# Shaping a minibinder for an ImmA/IrrE family metallo-endopeptidase

A tryptophan, flanked by a tyrosine and a turn away from two glutamates, marks a helix in the binding site of the target, an ImmA/IrrE family metallo-endopeptidase from Enterobacterales.

Target sequence: MDINAVNAVLNSHWDGRLPVRPDVIAHRMGIQVTPLVPDGSNGNQSGYAEIVNGRYVIAYNANDSHSRIRFTLAHELGHHVLGHTQHGKKFREYSNQDLNSGNYFEERDANSFAAELLMPREALSVMINKEKIYSIPALASQFGVSEEAMYWRAKNLGFLNGY

The starting minibinder, 93 residues long: MKKYKVKVLEGAYESMPEELAKGIKSKLILSLEGGGANQLELTKEQMEAFLEYFKGEAERLSKIPQDSLEESARLVFAKNFVEELEKKLAEAQ

In silico complex, binder last:
Amino acid sequence: MDINAVNAVLNSHWDGRLPVRPDVIAHRMGIQVTPLVPDGSNGNQSGYAEIVNGRYVIAYNANDSHSRIRFTLAHELGHHVLGHTQHGKKFREYSNQDLNSGNYFEERDANSFAAELLMPREALSVMINKEKIYSIPALASQFGVSEEAMYWRAKNLGFLNGY
Amino acid sequence: MKKYKVKVLEGAYESMPEELAKGIKSKLILSLEGGGANQLELTKEQMEAFLEYFKGEAERLSKIPQDSLEESARLVFAKNFVEELEKKLAEAQ
């Protein structure tokens, strides 16, 4: 995943406040944010990213928790920023993805984009190294993400030894 | 006997008590050697036993100071596994 892409978005559109608001960032980028209402055909969807008549759209399931919606919006924004929607609509489902498709790698990169956007490395480093906040639940609360997402972020950035 | 695939965070394998892990250790080792599958295959009875244990661990760990990210990770492992076990047990009804 191209880290320069997420950094460009943060440098241009983030107000520096926690939690990061992906809906505000998307708005500033001219990207339409819309709720989807689950029905029988899309009840398994957490969101989507699509270009419709040249307009960039991201969608979220309005029945999800706040932290889930925030992650979904960051993930779908990642699809647009990383160019995944140039050849079609991208769906995000609640289940795991097929490991043998290019869709798998795009979903992985969109997840990585979301983690970088919602949990900026420098902000997290300040909280852990300067503020000495070692509670993953407390960090997750401050960044507006799930405890699982914060665990993976801390591990992937090298703050967790042996995990 | 029916078995259920239960998600588990990678580090949780190291926190499992040996008496609960006896029936799954060989499967767990093979899964890790097979390239990073973070799932266990558990019977309903095994899920119930793990749920009882990790609910207790989550409560205990939540009441002590989080003096390192590693200690905090153990709490997150327990809470995450409880959530996954509760989800799978509800699906097993």
């Amino acid at each position: 995943m191209d880290i320069n892409a997420v950094n460009a978005v943060l440098n241009s559109h983030w107000d520096g406040r926690l939690p990061v608001r992906p809906d505000v960032i998307a708005h500033r980028m001219g990207i339409q944010v819309t709720p989807l209402v689950p029905d029988g055909s899309n009840g398994n969807q957490s969101g989507y990213a699509e270009i419709v008549n040249g307009r960039y759209v991201i969608a979220y399931n309005a029945n999800d928790s706040h932290s889930r919606i925030r992650f979904t919006l960051a993930h779908e924004l990642g699809h647009h920023v990383l160019g995944h929607t140039q050849h079609g609509k991208k769906f995000r489902e609640y289940s795991n993805q097929d490991l043998n498709s290019g869709n798998y790698f795009e979903e992985r990169d969109a997840n990585s984009f979301a983690a970088e956007l919602l949990m900026p490395r420098e902000a997290l480093s300040v909280m852990i190294n300067k503020e000495k906040i070692y509670s993953i639940p407390a960090l997750a609360s401050q960044f507006g993400v799930s405890e699982e997402a914060m665990y993976w972020r801390a591990k992937n950035l090298g703050f967790l030894n042996g995990y | 006997m029916k078995k259920y695939k239960v998600k588990v965070l990678e580090g949780a394998y190291e926190s499992m008590p040996e008496e609960l892990a006896k029936g799954i250790k060989s499967k767990l080792i093979l899964s890790l050697e097979g390239g990073g599958a973070n799932q266990l295959e558990l019977t309903k009875e095994q899920m119930e036993a793990f749920l009882e244990y990790f609910k207790g661990e989550a409560e205990r760990l939540s009441k002590i100071p989080q003096d390192s990210l590693e200690e905090s990770a153990r709490l997150v492992f327990a809470k995450n596994f409880v959530e996954e076990l509760e989800k799978k047990l509800a699906e097993a009804q």

All the interfaces described here are computer models, and every effect on binding is predicted from them rather than measured. Each design changes the binder alone and is compared with the running best, initially the starting sequence.

## Helix 3 and strand 3

The first design combines Glu70Gln and Val76Tyr in binder helix 3. Glu70 hydrogen-bonds to the target's Asn161 backbone, while Val76 rests against target Ile136, Pro137 and Glu147. Judged against the running best, the variant's predicted hold is looser. Gln70 loses the hydrogen bond, and Tyr76 leaves Ile136 and Pro137 as the binder shifts. The ring may be too bulky, though either change could be responsible.

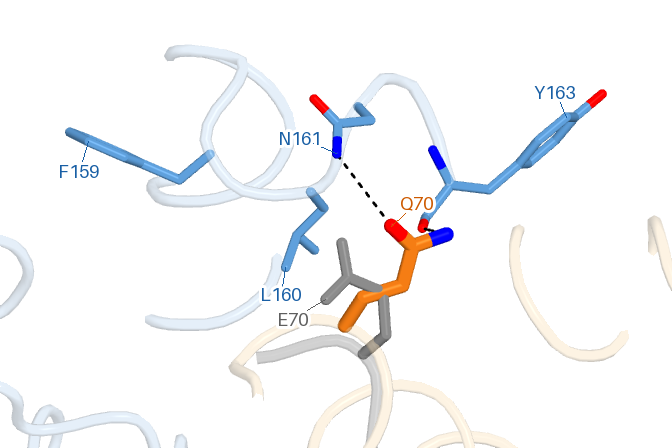
Glu70Gln, with the old side chain gray, the new one orange, and target Phe159, Leu160, Asn161 and Tyr163 blue. Throughout, dashed lines are the polar contacts of just the one model drawn; the description keeps to bonds found in a majority of the models.

Next come Gly36Ile, Ser68Thr and Asn80Lys. Gly36 has no steady partner, Ser68 grazes target Tyr134, and Asn80 hydrogen-bonds to target Glu148. Together the changes strengthen predicted binding, and all are carried forward. The new side chains make little contact, but the binder shifts: its Lys27 pairs with target Asp98, and its Leu30 forms a backbone hydrogen bond with target Gln97. The benefit is probably indirect.

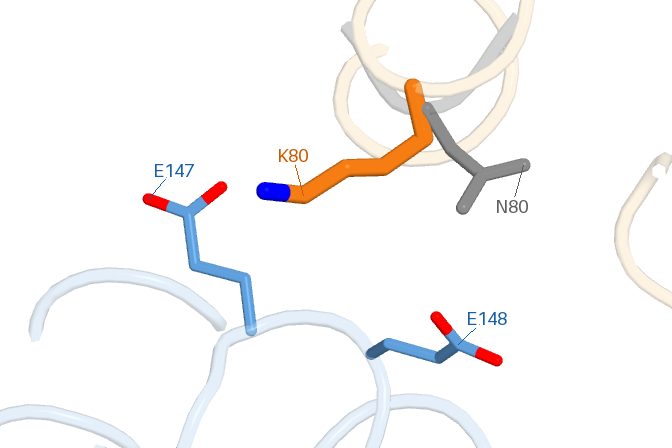
Asn80Lys beside target Glu147 and Glu148.

Gly35Pro replaces a strand 3 glycine that brushes target Trp152. The proline form is predicted to grip about as tightly and is not kept. Its ring settles against Trp152 while binder Glu33 loses its packing against target Glu148, perhaps an even trade.

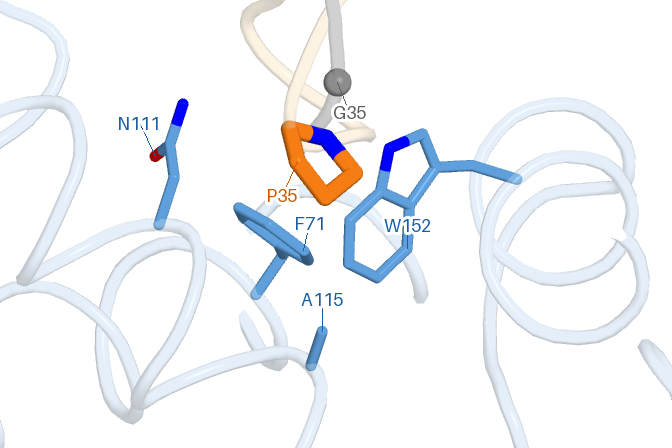
Gly35Pro with target Phe71, Asn111, Ala115 and Trp152.

## The loop after strand 2 and its neighbors at the interface

Leu9Arg, Glu33Lys and Glu70Tyr arrive together. Leu9 lies against target Glu148 and Tyr151, Glu33 forms a salt bridge with target Arg68, and Glu70 bonds to target Asn161. Predicted affinity falls sharply. The model yields no reliable placement, so new contacts cannot be read, although repulsion between Lys33 and Arg68 is plausible.

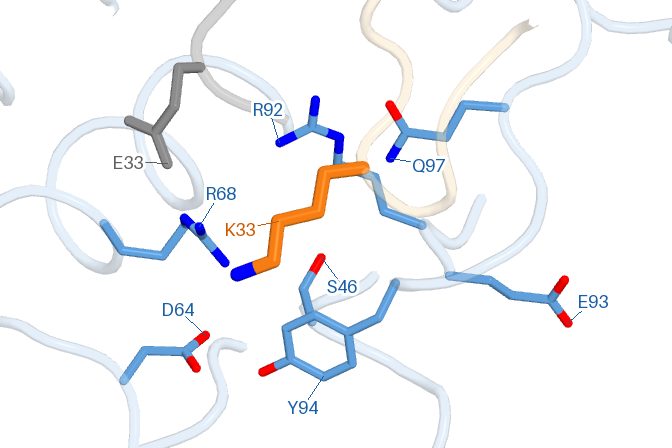
Glu33Lys, laid onto the earlier design's pose, near target Asp64, Arg68, Arg92 and Tyr94.

Leu30Met and Glu33Trp replace the leucine that contacts target Gln97, Leu99, Tyr104, Glu107 and Arg108, and the glutamate paired with target Arg68. The modelled hold is looser. Trp33 finds hydrophobic partners in target Phe71, Met119 and Trp152, but the salt bridge disappears and Met30 has no steady contact. The new packing apparently fails to repay these losses.

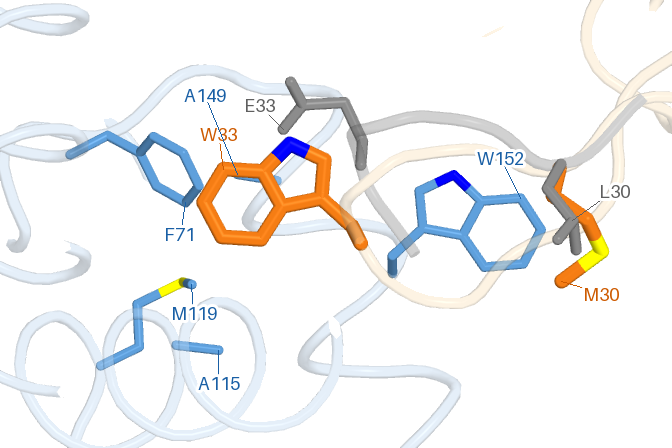
Glu33Trp and Leu30Met, with the old binder laid onto the new pose, near target Phe71, Met119 and Trp152.

Another design joins Glu33Arg, Leu69Phe and Glu70Leu. The glutamates engage target Arg68 and Asn161, respectively, while Leu69 sits among target Ile128, Tyr134, Ile136 and Phe159. The combination greatly weakens predicted binding. Phe69 also reaches target Leu139 and Ala154, but Arg33 brings positive charge close to Arg68, and a leucine side chain cannot hydrogen-bond to Asn161. These polar penalties probably dominate.

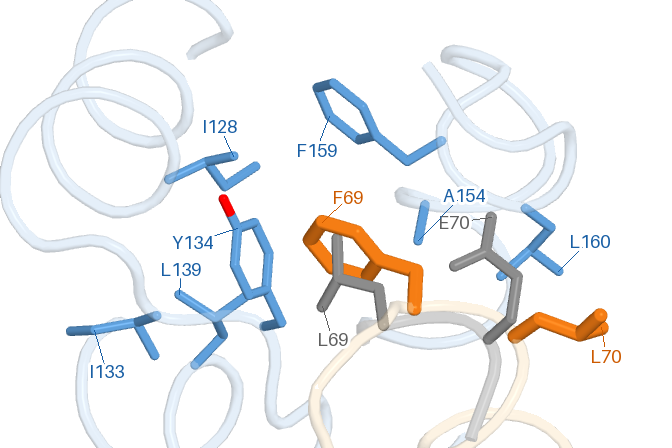
Leu69Phe and Glu70Leu with target Ile128, Tyr134, Leu139, Phe159 and Leu160.

Glu33Asp and Arg74Lys preserve charge while shortening the side chains that meet target Arg68 and Tyr163, respectively. This form is predicted to grip more tightly and becomes the running best. Asp33 keeps the salt bridge, though near the like-charged target Glu148, and Lys74 leaves Tyr163. Binder Lys80 now leans on target Glu147, but the contacts do not clearly explain the gain.

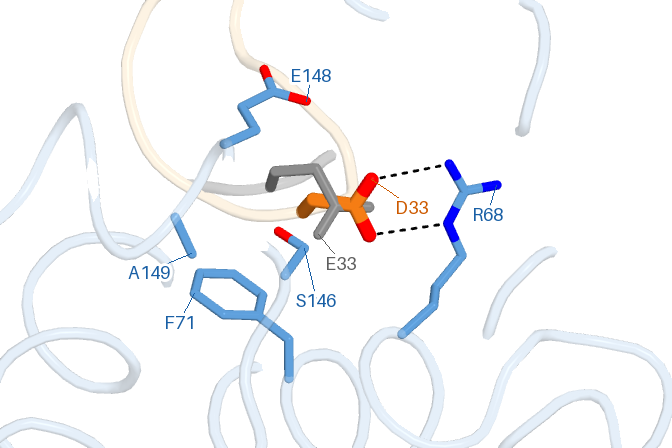
Glu33Asp among target Arg68, Ser146, Glu148 and Ala149.

## The surface around target Ile136

Val76Asn puts a polar amide where valine touches target Ile136, Pro137 and Tyr151. Predicted affinity drops steeply. Asn76 hydrogen-bonds to target Glu147 but abandons the nonpolar patch, and binder Leu9 and Glu10 lose contacts with Tyr151. Because this change stands alone, it suggests that a hydrogen bond is a poor substitute for compact hydrophobic packing here.

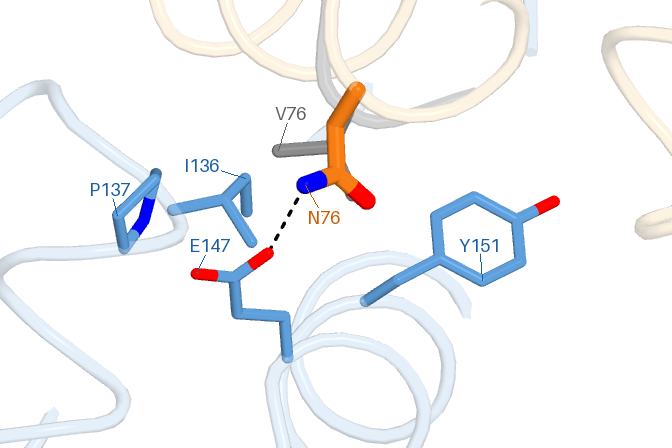
Val76Asn with target Ile136, Pro137, Glu147 and Tyr151.

Leu9Lys and Ser72Thr alter the leucine against target Glu148 and Tyr151 and the serine bonded to the target's Ile136 backbone. The computed hold is looser than that of the running best. Lys9 forms a salt bridge with Glu148 but leaves Tyr151, while Thr72 keeps the hydrogen bond but no longer packs against Ile136. Either loss of packing could matter.

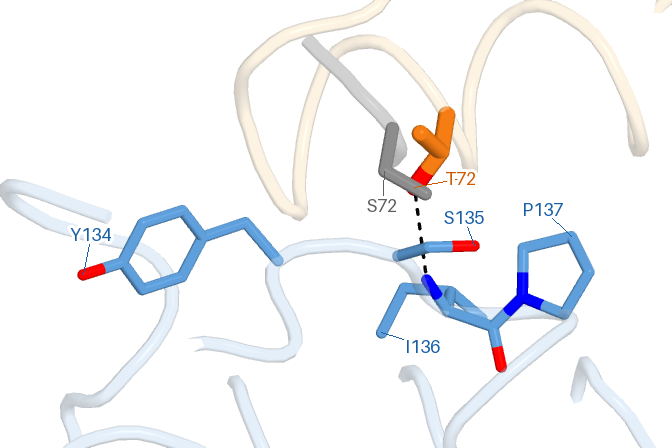
Ser72Thr beside target Tyr134, Ser135, Ile136 and Pro137.

## The binder strands near target Gln97

Leu30Met, Leu32Asp and Asp33Glu follow. Leu30 pairs with the target's Gln97 backbone, Leu32 touches target Arg68, Arg92, Tyr94 and Gln97, and Asp33 bridges to Arg68. The changes leave predicted binding essentially as is and are not retained. Met30 preserves the backbone bond, Glu33 preserves the salt bridge, and the Asp32 backbone bonds to target Arg68, Arg92 and Asn96. These polar links may explain the tolerance.

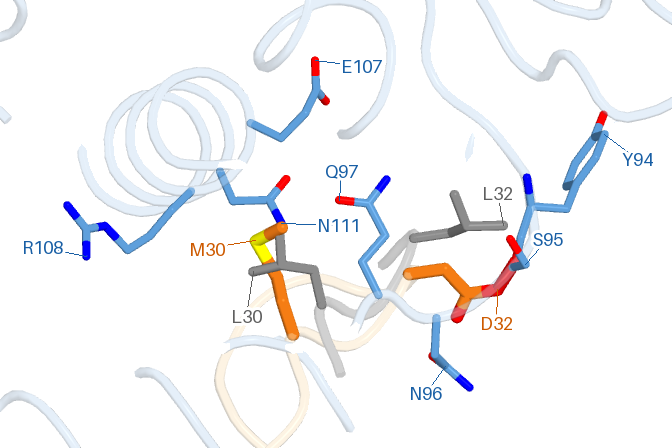
Leu32Asp and Leu30Met with target Tyr94, Asn96, Gln97, Glu107 and Arg108.

Leu30Gln, Ser31Thr and Asp33Glu vary the same segment, including the serine that hydrogen-bonds to target Arg92, Asn111 and Glu148. This form is expected to grip about as tightly, so the running best stands. Gln30 holds target Gln97 and adds Asn111, Thr31 retains Glu148, and Glu33 pairs with target Arg68. Again, preserved polar links seem to accommodate different side chains.

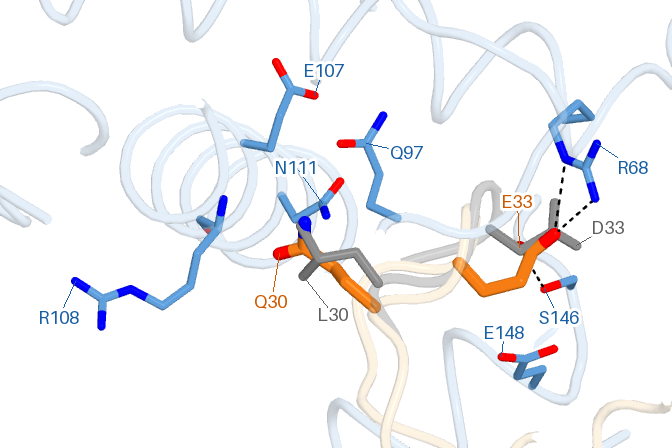
Leu30Gln and Asp33Glu with target Arg68, Gln97, Asn111 and Glu148.

Ile36His replaces a side chain that only skims target Trp152. Predicted affinity stays about the same, and isoleucine remains. His36 hydrogen-bonds to target Tyr104, perhaps gaining little more than it gives up in bonds to water.

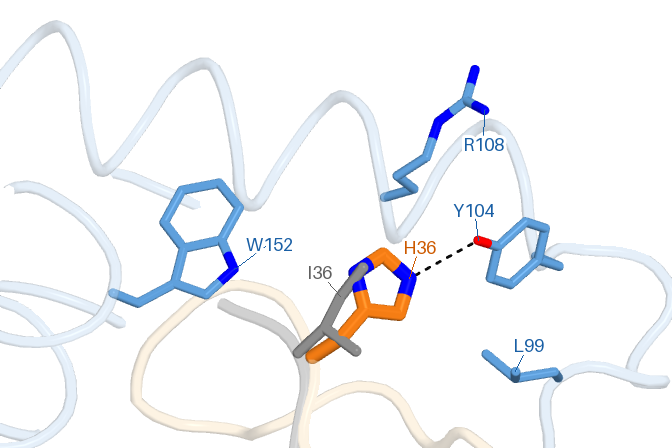
Ile36His near target Leu99, Tyr104, Arg108 and Trp152.

## Around target Tyr151, Trp152 and Tyr163

Phe77Glu substitutes an acid for a ring resting on target Tyr151. The predicted hold is firmer, and this design becomes the running best. Glu77 hydrogen-bonds to Tyr151 and lies against both it and target Tyr163, while binder Leu9 gains contact with target Trp152. Glutamate may suit this spot because its carboxylate can accept a hydrogen bond while its methylene groups still cover aromatic surface.

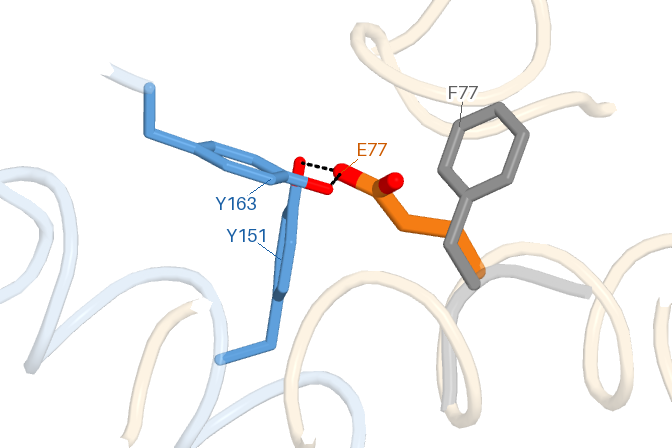
Phe77Glu with target Tyr151 and Tyr163.

Ser31Asp and Ile36Gly remove a hydroxyl bonded to target Glu148 and a side chain that now rests on target Leu99. The pair weakens predicted binding. Asp31 makes backbone bonds to target Arg92 and Asn111 but loses Glu148, and Gly36 loses Leu99. The missing hydrogen-bond donor and the missing packing are both plausible causes.

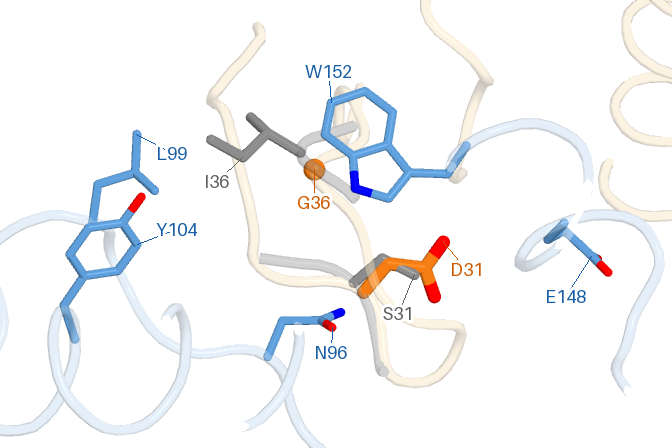
Ser31Asp and Ile36Gly with target Leu99, Glu148 and Trp152.

Lys74Leu changes a residue in glancing contact with target Tyr163. The leucine form grips about as tightly in the prediction and is set aside. Leu74 does lie against Tyr163, but this contact may be too peripheral to matter.

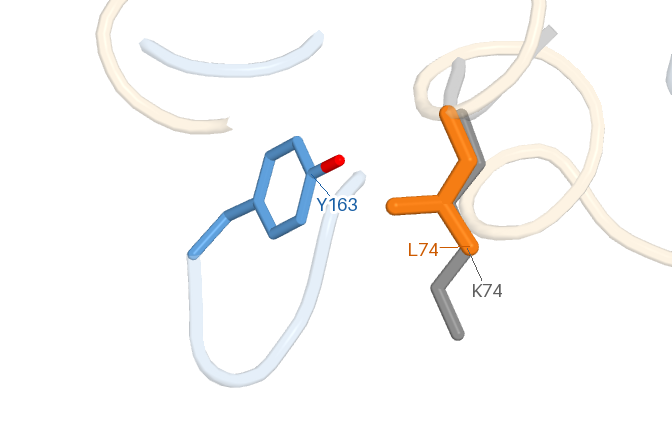
Lys74Leu beside target Tyr163.

Gly35Leu and Ala37Val enlarge two residues that scarcely reach target Trp152. Predicted affinity goes down. Leu35 presses against target Glu148 and Trp152, and Val37 finds no steady partner. Binder Lys7 loses its salt bridge to Glu148 and binder Leu9 leaves Trp152, suggesting that the added bulk displaces existing contacts.

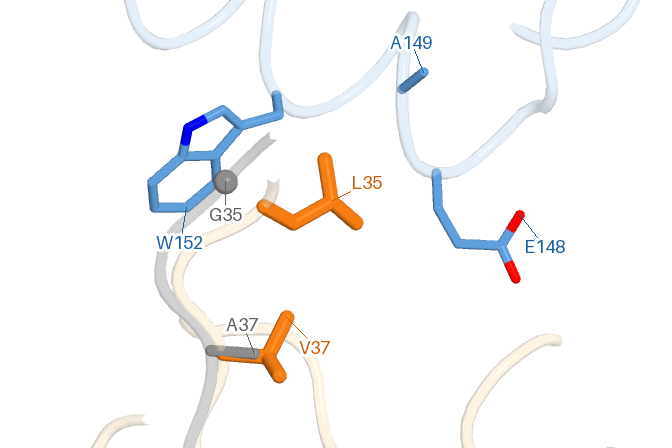
Gly35Leu and Ala37Val with target Glu148, Ala149 and Trp152.

Gly35Gln and Val76Tyr replace the glycine near target Trp152 and the valine on target Ile136 and Pro137. Against the running best, the modelled hold is looser. Gln35 meets Trp152, while Tyr76 moves to target Glu147, Glu148 and Tyr151. The binder shifts, breaking the salt bridges of its Lys7 and Lys27. As in the first design, tyrosine appears to fit poorly, although neither design isolates it.

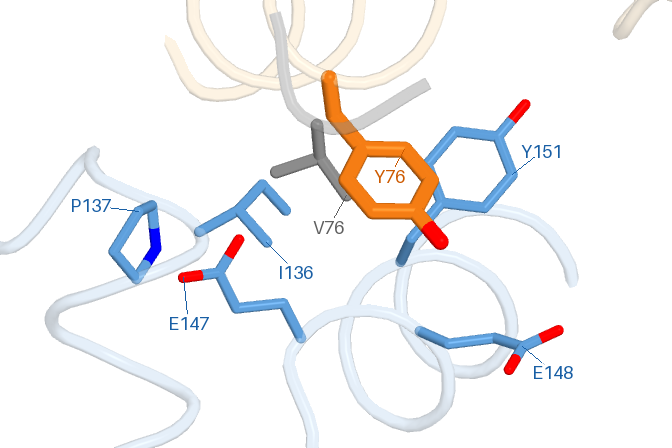
Val76Tyr with target Ile136, Pro137, Glu147, Glu148 and Tyr151.

## The whole interface

The best design overall carries Glu33Asp, Gly36Ile, Ser68Thr, Arg74Lys, Phe77Glu and Asn80Lys, and its predicted binding is far better than that of the start.

Its sequence: MKKYKVKVLEGAYESMPEELAKGIKSKLILSLDGGIANQLELTKEQMEAFLEYFKGEAERLSKIPQDTLEESAKLVEAKKFVEELEKKLAEAQ

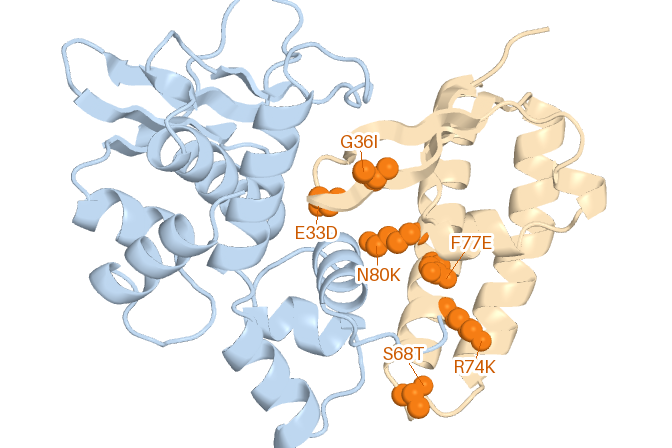
The final complex, with the target pale blue, the binder pale orange, and side chains that differ from the start as orange spheres.

In binder helix 3, the predictions most clearly favor a compact hydrophobic residue at position 76, against target Ile136 and Pro137, and glutamate over phenylalanine at 77, beside target Tyr151. The favored helix also keeps Leu69 in a hydrophobic patch, with Glu70 and Ser72 bonded to the target backbone.

Elsewhere the evidence comes mostly from combined changes. The predictions favor an acid at binder position 33 for target Arg68, a backbone bond from position 30 to target Gln97, a small hydroxyl side chain at 31 for target Glu148, and leucine at 9 against target Tyr151 and Trp152.

They disfavor designs with positive charge at binder position 9 or 33, asparagine or tyrosine at 76, or a replacement for Glu70. Extra packing against target Trp152 brings no predicted benefit in designs that sacrifice established salt bridges.